Client: The target is a DUF2057 family protein from Shewanella. Where does my nanobody sit on it?

Target sequence: MNTLLKTALITGLFATLNANATTLAFPDTIKVTGVNGEHNGHSQMVDLQQGQQLIEIQYHDIFAANADDSGAWVKSDPLYLLVKFADEGDYQLELPQIYSEDDAYDFLEQPMLTLRNAQGQGEQVTLMTHHQLMAQLLFAKQ

Starting nanobody: QVQLQESGGGLVQAGGSLRLSCAASGSTISNLVVGWYRQAPGKQREFVAISFDDNTAYAGSVKGRFTISRDNAKNTVYLQMNSLEPEDTAVYYCNVARGAIEYWGQGTQVTVSA

Structure prediction before any mutation:
Amino acid sequence: MNTLLKTALITGLFATLNANATTLAFPDTIKVTGVNGEHNGHSQMVDLQQGQQLIEIQYHDIFAANADDSGAWVKSDPLYLLVKFADEGDYQLELPQIYSEDDAYDFLEQPMLTLRNAQGQGEQVTLMTHHQLMAQLLFAKQ
Amino acid sequence: QVQLQESGGGLVQAGGSLRLSCAASGSTISNLVVGWYRQAPGKQREFVAISFDDNTAYAGSVKGRFTISRDNAKNTVYLQMNSLEPEDTAVYYCNVARGAIEYWGQGTQVTVSA
Repeated sequence: MNTLLKTALITGLFATLNANATTLAFPDTIKVTGVNGEHNGHSQMVDLQQGQQLIEIQYHDIFAANADDSGAWVKSDPLYLLVKFADEGDYQLELPQIYSEDDAYDFLEQPMLTLRNAQGQGEQVTLMTHHQLMAQLLFAKQ
Repeated sequence: QVQLQESGGGLVQAGGSLRLSCAASGSTISNLVVGWYRQAPGKQREFVAISFDDNTAYAGSVKGRFTISRDNAKNTVYLQMNSLEPEDTAVYYCNVARGAIEYWGQGTQVTVSA
């Protein structure tokens, strides 16, 4: 009894200490460079709080027509994702299919992504430039 | 691809006025975020004015003296600059954001003499 009770209390304490319940995973072509104004190491998964989150990212990929091609890089400027998490859980950010340099530029001209929750439900979200984020924050409250 | 062409820069005496134009081609800009930035020699590019729909905002140093406007029929953005001061001397750039891509003009020089 006492040994099982002590083990249960220790397990309960560790469980309560691990109470971060929201994560967001990113595709390999998305480099996360900041969360809520703080720079972090380049991570493909971030732990998030509930409520509105501001995530700074960079799209980054290389495209080659064949094995002998040195390839063409498509790298974005810093981009911003402004999202609000109503529910706790593990989220994944999904890009559309991007197979070529032209596909990448088409994506960047209309940068819509899917934010998928743990139940498989998707929500469309849009990446913004710094200029567009500024306009949204200055003007959307009116 | 969006292409931007600034014009209207030049030399003006302090207290004077100047109107910059930015003609856009390759896309309509009526539903896009547009702005003006400037860069003096040896300094970082700095924000001047921004417009989206009927909303505008300005850097504190130019508020009340500069006005951003649009002519959607001409696909053109303007910056009216009044009460110019020597510290307004810079290369002025217009900017349009379409999707995740920011397009910039080559800039137009504004020089304000004392």

Consultant: On a mostly helical site, including the target's His131, Gln132, Met134, Ala135 and Phe139, with Thr129 and Leu108 nearby. All structures and binding effects here are computed predictions, not measurements. Numbering runs sequentially along each chain, without an antibody scheme.

Client: Does Gly99Trp hurt the nanobody's binding?

Consultant: Yes, it hurts predicted binding badly. The binder's Gly99, in CDR3, hydrogen-bonds through its backbone to the target's Gln132. With tryptophan, no reliable bound arrangement emerges. Glycine takes little room and allows unusual backbone angles, and the loop may need either property. The starting sequence remains the working design.

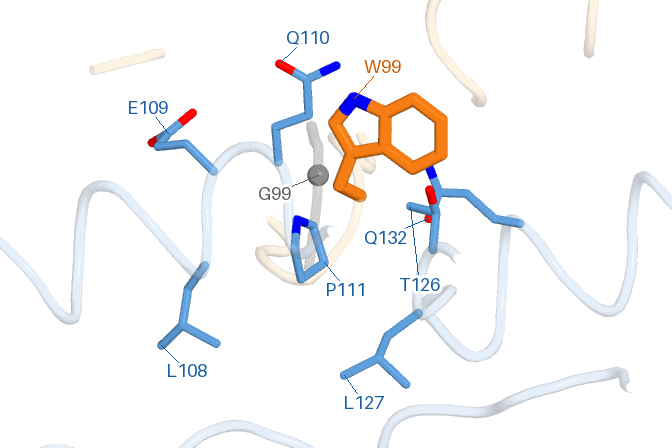
Gly99Trp, with the old residue in gray, the new in orange, and target residues including Leu108, Glu109 and Gln132 in blue. Dashes in these pictures mark polar contacts in a single prediction; only those that persist from model to model count as bonds in the text.

Client: Could you tell me whether Asn95Thr/Gly99Ser is likely to hurt the interaction?

Consultant: Yes, it is expected to hurt a great deal. In CDR3, Asn95 hydrogen-bonds to the target's His131, and Gly99 to its Gln132. Threonine and serine can both form hydrogen bonds, but they bring different geometry, and this variant cannot be placed with confidence. Either swap could be responsible, and neither is kept.

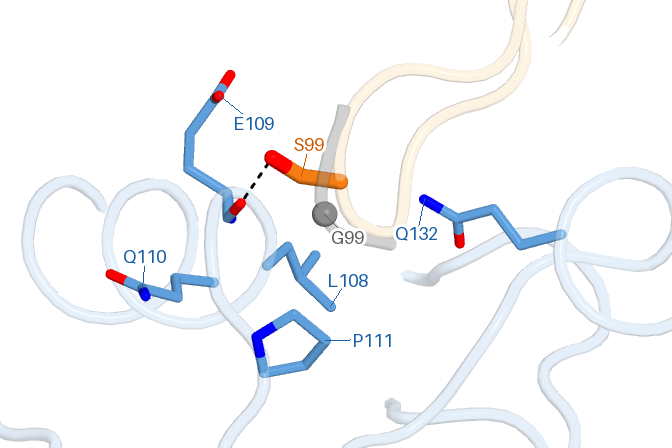
Gly99Ser, with the target's Leu108 through Pro111 and Gln132.

Client: Say what Gly99Tyr does to the interaction with the target.

Consultant: It loosens the predicted interaction sharply. Where glycine offers a backbone bond to the target's Gln132, tyrosine leaves no trustworthy complex to inspect. As with tryptophan, I infer that a bulky ring is incompatible with this turn of CDR3, so glycine stays.

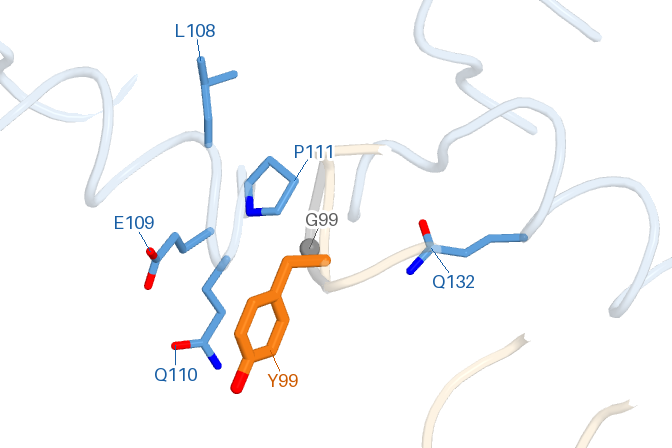
Gly99Tyr, shown with the target's Leu108, Glu109, Pro111 and Gln132.

Client: If the working design acquires Asn95His, which direction would binding move?

Consultant: Downward, by the prediction. The binder's Asn95 presents a compact amide to the target's His131, whereas the histidine variant has no dependable placement. A larger ring may be unable to reproduce that hydrogen bond in the same space. The swap is dropped.

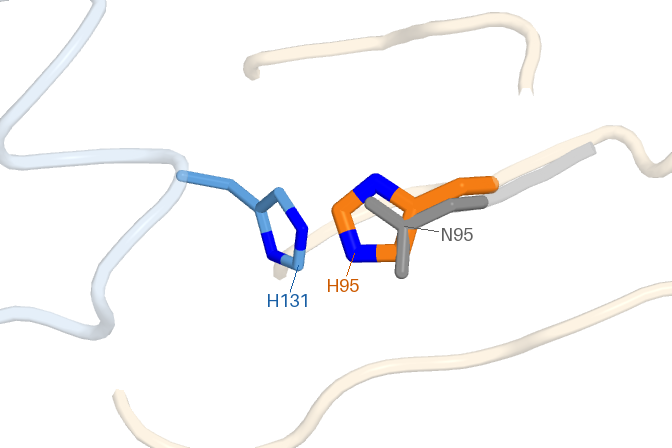
Asn95His beside the target's His131.

Client: Rate Glu102Asp: helps, hurts, or neutral?

Consultant: Helps, as modelled. Glu102 in CDR3 hydrogen-bonds to the target's Thr129 and His131 backbone, resting against both residues. Aspartate keeps only the Thr129 bond and packing at this step, while the binder's Ala97 gains contact with that histidine. The same charge on a shorter side chain may let the loop settle closer. Asp102 joins the working design.

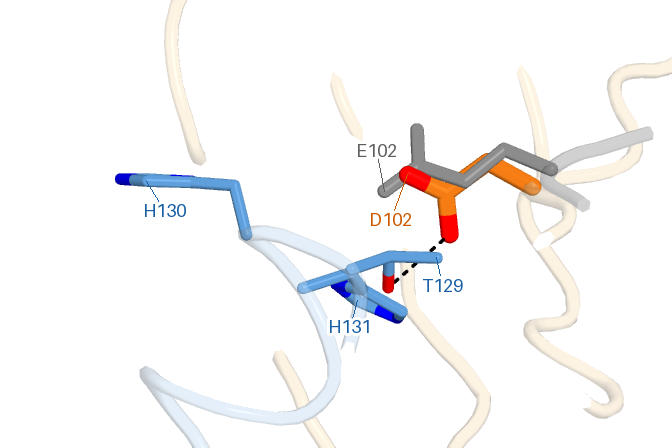
Glu102Asp with the target's Thr129, His130 and His131.

Client: Does Val34Ile/Gly99Ala hurt binding?

Consultant: Yes, the computed loss is large. Val34 in CDR1 only grazes the target's His131, while isoleucine there makes a backbone hydrogen bond to it. The binder's Ala99 keeps the bond to the target's Gln132 and touches its Glu109, but the binder's Ile101 loses contact with the target's Leu108. Even a methyl group at position 99 may displace CDR3, although this step cannot separate the swaps. Both are discarded.

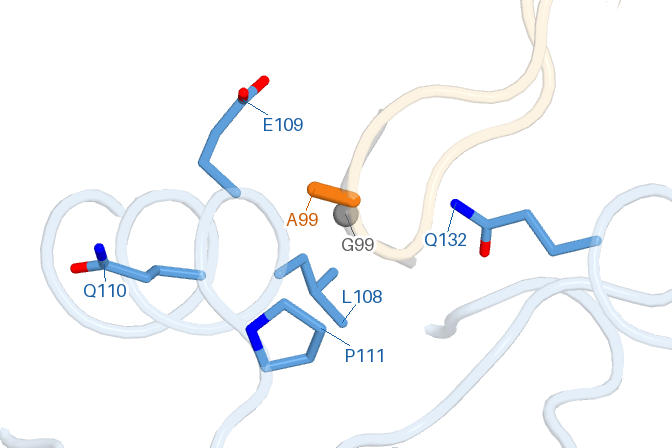
Gly99Ala near the target's Leu108, Glu109 and Gln132.

Client: Is Ile101Tyr likely to hurt the interaction?

Consultant: No, it is actually predicted to help. Ile101 in CDR3 lies against the target's Leu108 and Glu109, and tyrosine retains just the leucine contact. The binder also loses hydrogen bonds from its Gly99 to the target's Gln132 and from its Tyr103 to the target's Glu109. A broad aromatic face may suit leucine, but these contacts do not explain the gain. Tyr101 is carried forward.

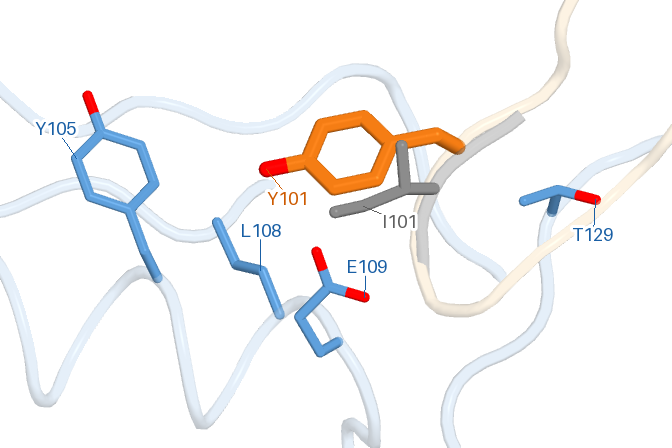
Ile101Tyr among the target's Tyr105, Leu108, Glu109 and Thr129.

Client: Tell me what Thr56Tyr does to the interaction.

Consultant: Nothing notable; the modelled interaction holds. Threonine and tyrosine at this CDR2 position both merely brush the target's Phe139, so the added ring apparently finds little to stack against. The working design keeps threonine.

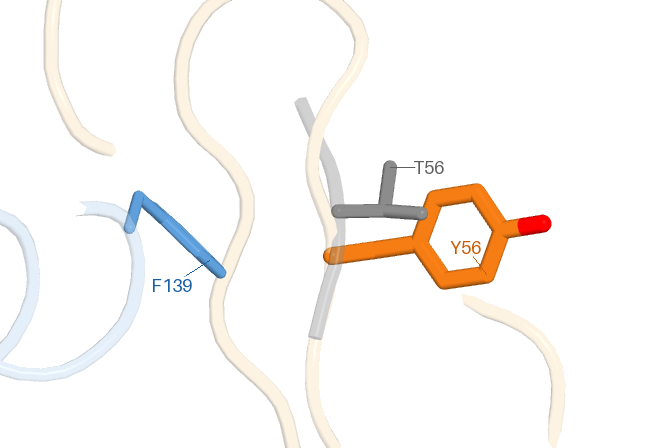
Thr56Tyr and the target's Phe139.

Client: Suppose the working design acquires Val34Ala/Phe52Ile. Where would binding move?

Consultant: Probably nowhere; the prediction stays flat. The binder's position 34 remains marginal to the target's His131. In CDR2, isoleucine leans on the target's Phe139 as phenylalanine does, suggesting that this contact needs a nonpolar surface more than a ring. Neither swap is adopted.

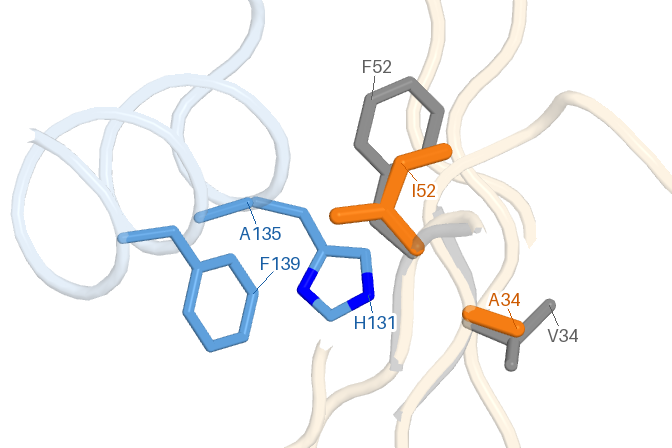
Val34Ala/Phe52Ile with the target's His131, Ala135 and Phe139.

Client: How does Ile50Tyr rate: helps, hurts, or neutral?

Consultant: Neutral, as computed. Ile50 in CDR2 sits against the target's His131, Met134 and Ala135. Tyrosine gives up the histidine and reaches Leu138 and Phe139 farther along that helix. The binder's Phe47 and Ala57 also gain the target's Leu138, and its Trp104 gains the target's His131. However, the binder's Val33 loses the target's His131 and Ala135, and its Phe47 leaves the target's Met134. The gains and losses seem to cancel, and isoleucine stays.

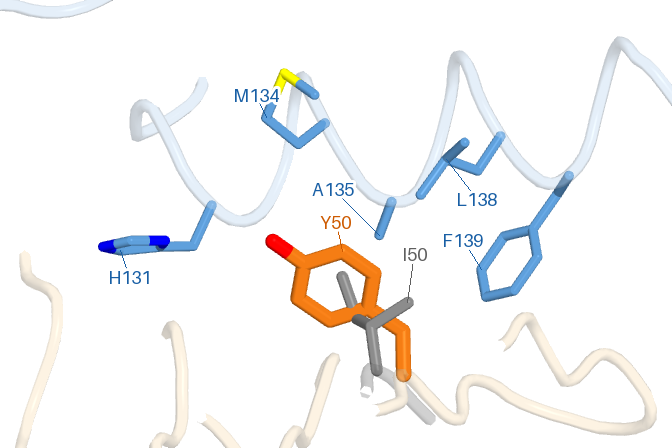
Ile50Tyr along the target's His131, Met134, Ala135, Leu138 and Phe139.

Client: Does Tyr101Val/Asp102Ser hurt binding?

Consultant: Yes, predicted binding suffers severely. The binder's Tyr101 covers the target's Leu108, and its Asp102 hydrogen-bonds to the target's Thr129 and His131 backbone. After the swaps, the nanobody's position is too uncertain to describe. Valine offers less surface and serine lacks the carboxylate, so either could undermine CDR3. The working design is unchanged.

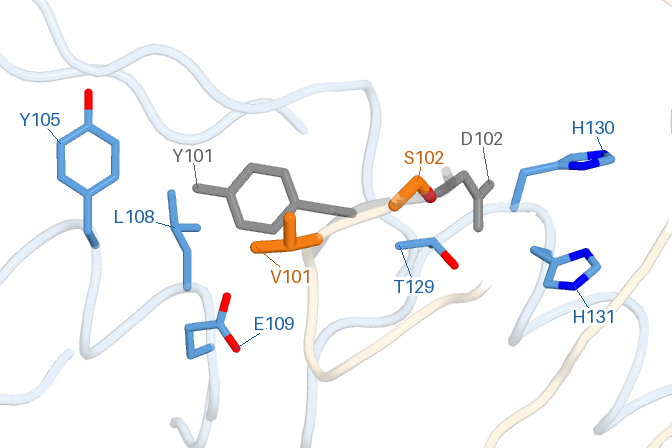
Tyr101Val/Asp102Ser with target residues including Leu108, Thr129 and His131.

Client: Could you say whether Asn55Arg/Arg98Lys is likely to hurt the interaction?

Consultant: No, it is expected to help. Asn55 in CDR2 touches the target's Phe139, and arginine adds a hydrogen bond to that residue's backbone. Nearby, the binder's Thr56 gains a backbone bond to the target's Gln142, and its Phe47 and Ala57 meet the target's Leu138. In CDR3, Arg98 has a salt bridge to the target's Glu109, whereas lysine makes no lasting contact. Arginine's long reach at position 55 plausibly secures the helix end, but neither swap appears alone, so credit stays with the pair. Both enter the working design.

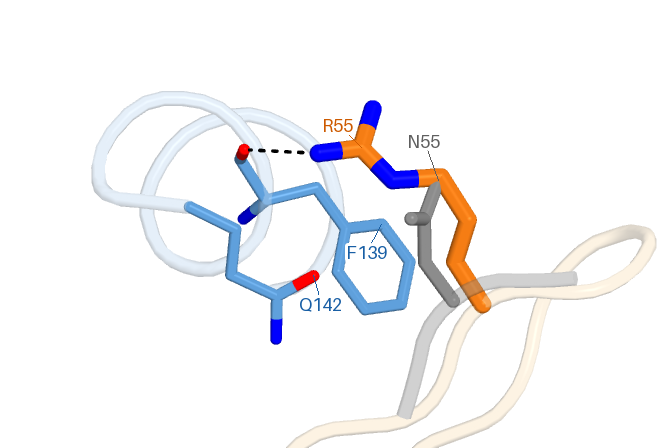
Asn55Arg with the target's Phe139 and Gln142.

Client: Say what Phe52Leu does to the interaction.

Consultant: Nothing notable; it is predicted to hold. Leucine preserves this CDR2 position's contact with the target's Phe139, again suggesting that an aliphatic side chain can stand in for the ring. With no advantage to the swap, Phe52 remains.

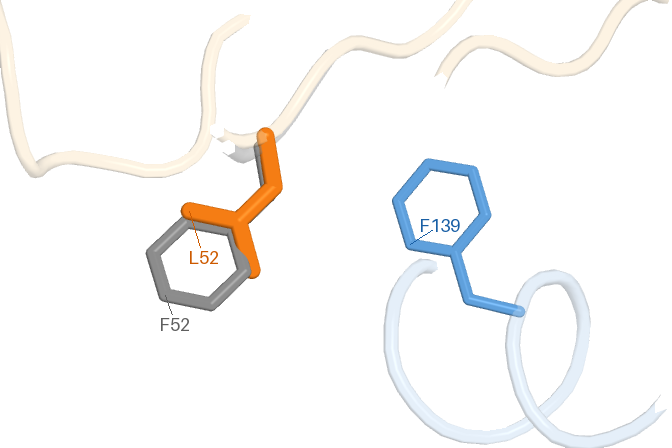
Phe52Leu next to the target's Phe139.

Client: If the working design takes on Ser30Ile/Ala97Pro, which way would binding go?

Consultant: Probably neither way; computed binding stays level. Position 30 in CDR1 has no persistent target contact before or after. In CDR3, proline touches the target's His131 and Gln132 just as alanine does. The binder's Asp102 and Trp104 gain interactions with the target's His131, and its Tyr37 with the target's Met134. Meanwhile, the binder's Val33 and Gly35 lose that histidine, and Val33 also loses the target's Gln132. It looks like an even trade, and neither swap is kept.

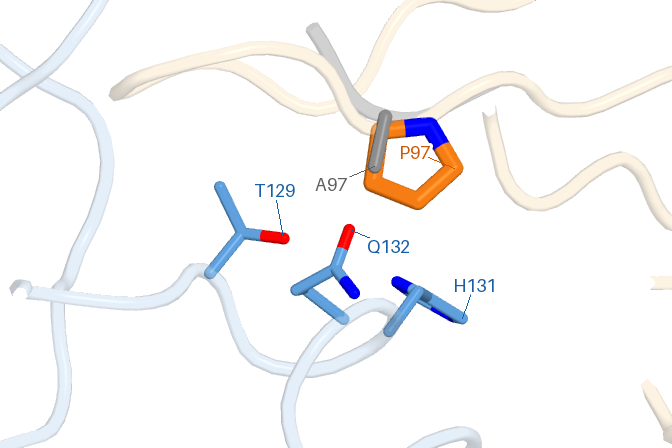
Ala97Pro with the target's Thr129, His131 and Gln132.

Client: Rate Val33Met/Ala100Leu: helps, hurts, or neutral?

Consultant: Hurts, by a wide predicted margin. Val33 in CDR1 fits against the target's His131, Gln132 and Ala135. Ala100 in CDR3 nestles against the target's Leu79 and Leu108, with backbone-to-backbone hydrogen bonds to its Asp77 and Leu108. The variant yields no convincing complex. Larger side chains may crowd either spot, though I cannot tell which, and both swaps are dropped.

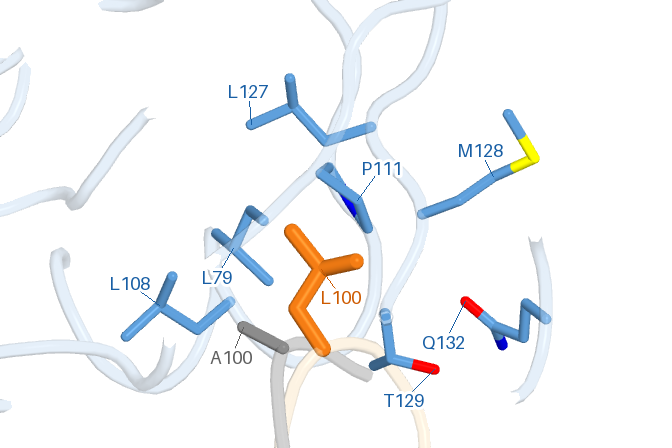
Ala100Leu among target residues including Leu79, Leu108 and Pro111.

Client: Which design comes out best overall?

Consultant: The one carrying Asn55Arg/Arg98Lys/Ile101Tyr/Glu102Asp. It is predicted to bind far better than the start, with a confidently modelled interface.

Final sequence: QVQLQESGGGLVQAGGSLRLSCAASGSTISNLVVGWYRQAPGKQREFVAISFDDRTAYAGSVKGRFTISRDNAKNTVYLQMNSLEPEDTAVYYCNVAKGAYDYWGQGTQVTVSA

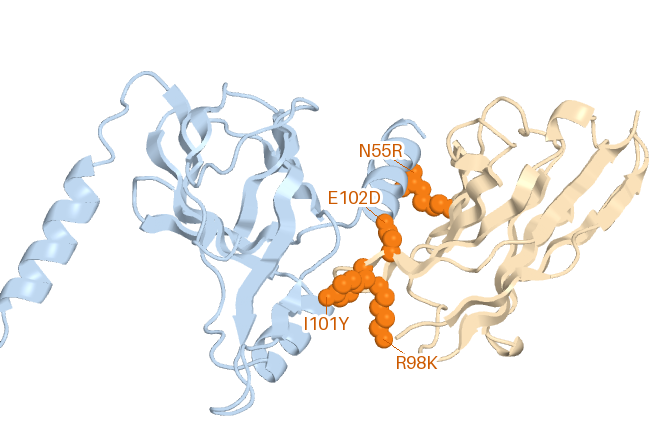
The final complex, with the target pale blue, the binder pale orange and the side chains that differ from the start as orange spheres.

Client: So what does this target want from a binder?

Consultant: The predictions favor close, largely nonpolar coverage of the target helix from His131 to Phe139, supplied by the binder's Val33, Phe47, Ile50, Phe52, Ala57 and Ala97. Positions 50 and 52 tolerate the other hydrophobic side chains tried, without benefit. The target's His131 also takes hydrogen bonds from the binder's Gly35 backbone, Tyr37 and Asn95. At the helix's far end, the binder's Arg55, favored together with Lys98, provides a long hydrogen-bond donor.

In CDR3, the predictions favor glycine at 99, a small alanine at 100, tyrosine at 101 and the short acid aspartate at 102. In the final model, the tyrosine spans the target's Lys75 through Asp77 and Leu108, while the aspartate bonds to the target's Thr129 and His131 backbone. The predictions argue against replacing the binder's Gly99, especially with a ring, putting histidine at 95, enlarging 33 and 100 together, or trimming 101 and 102 together.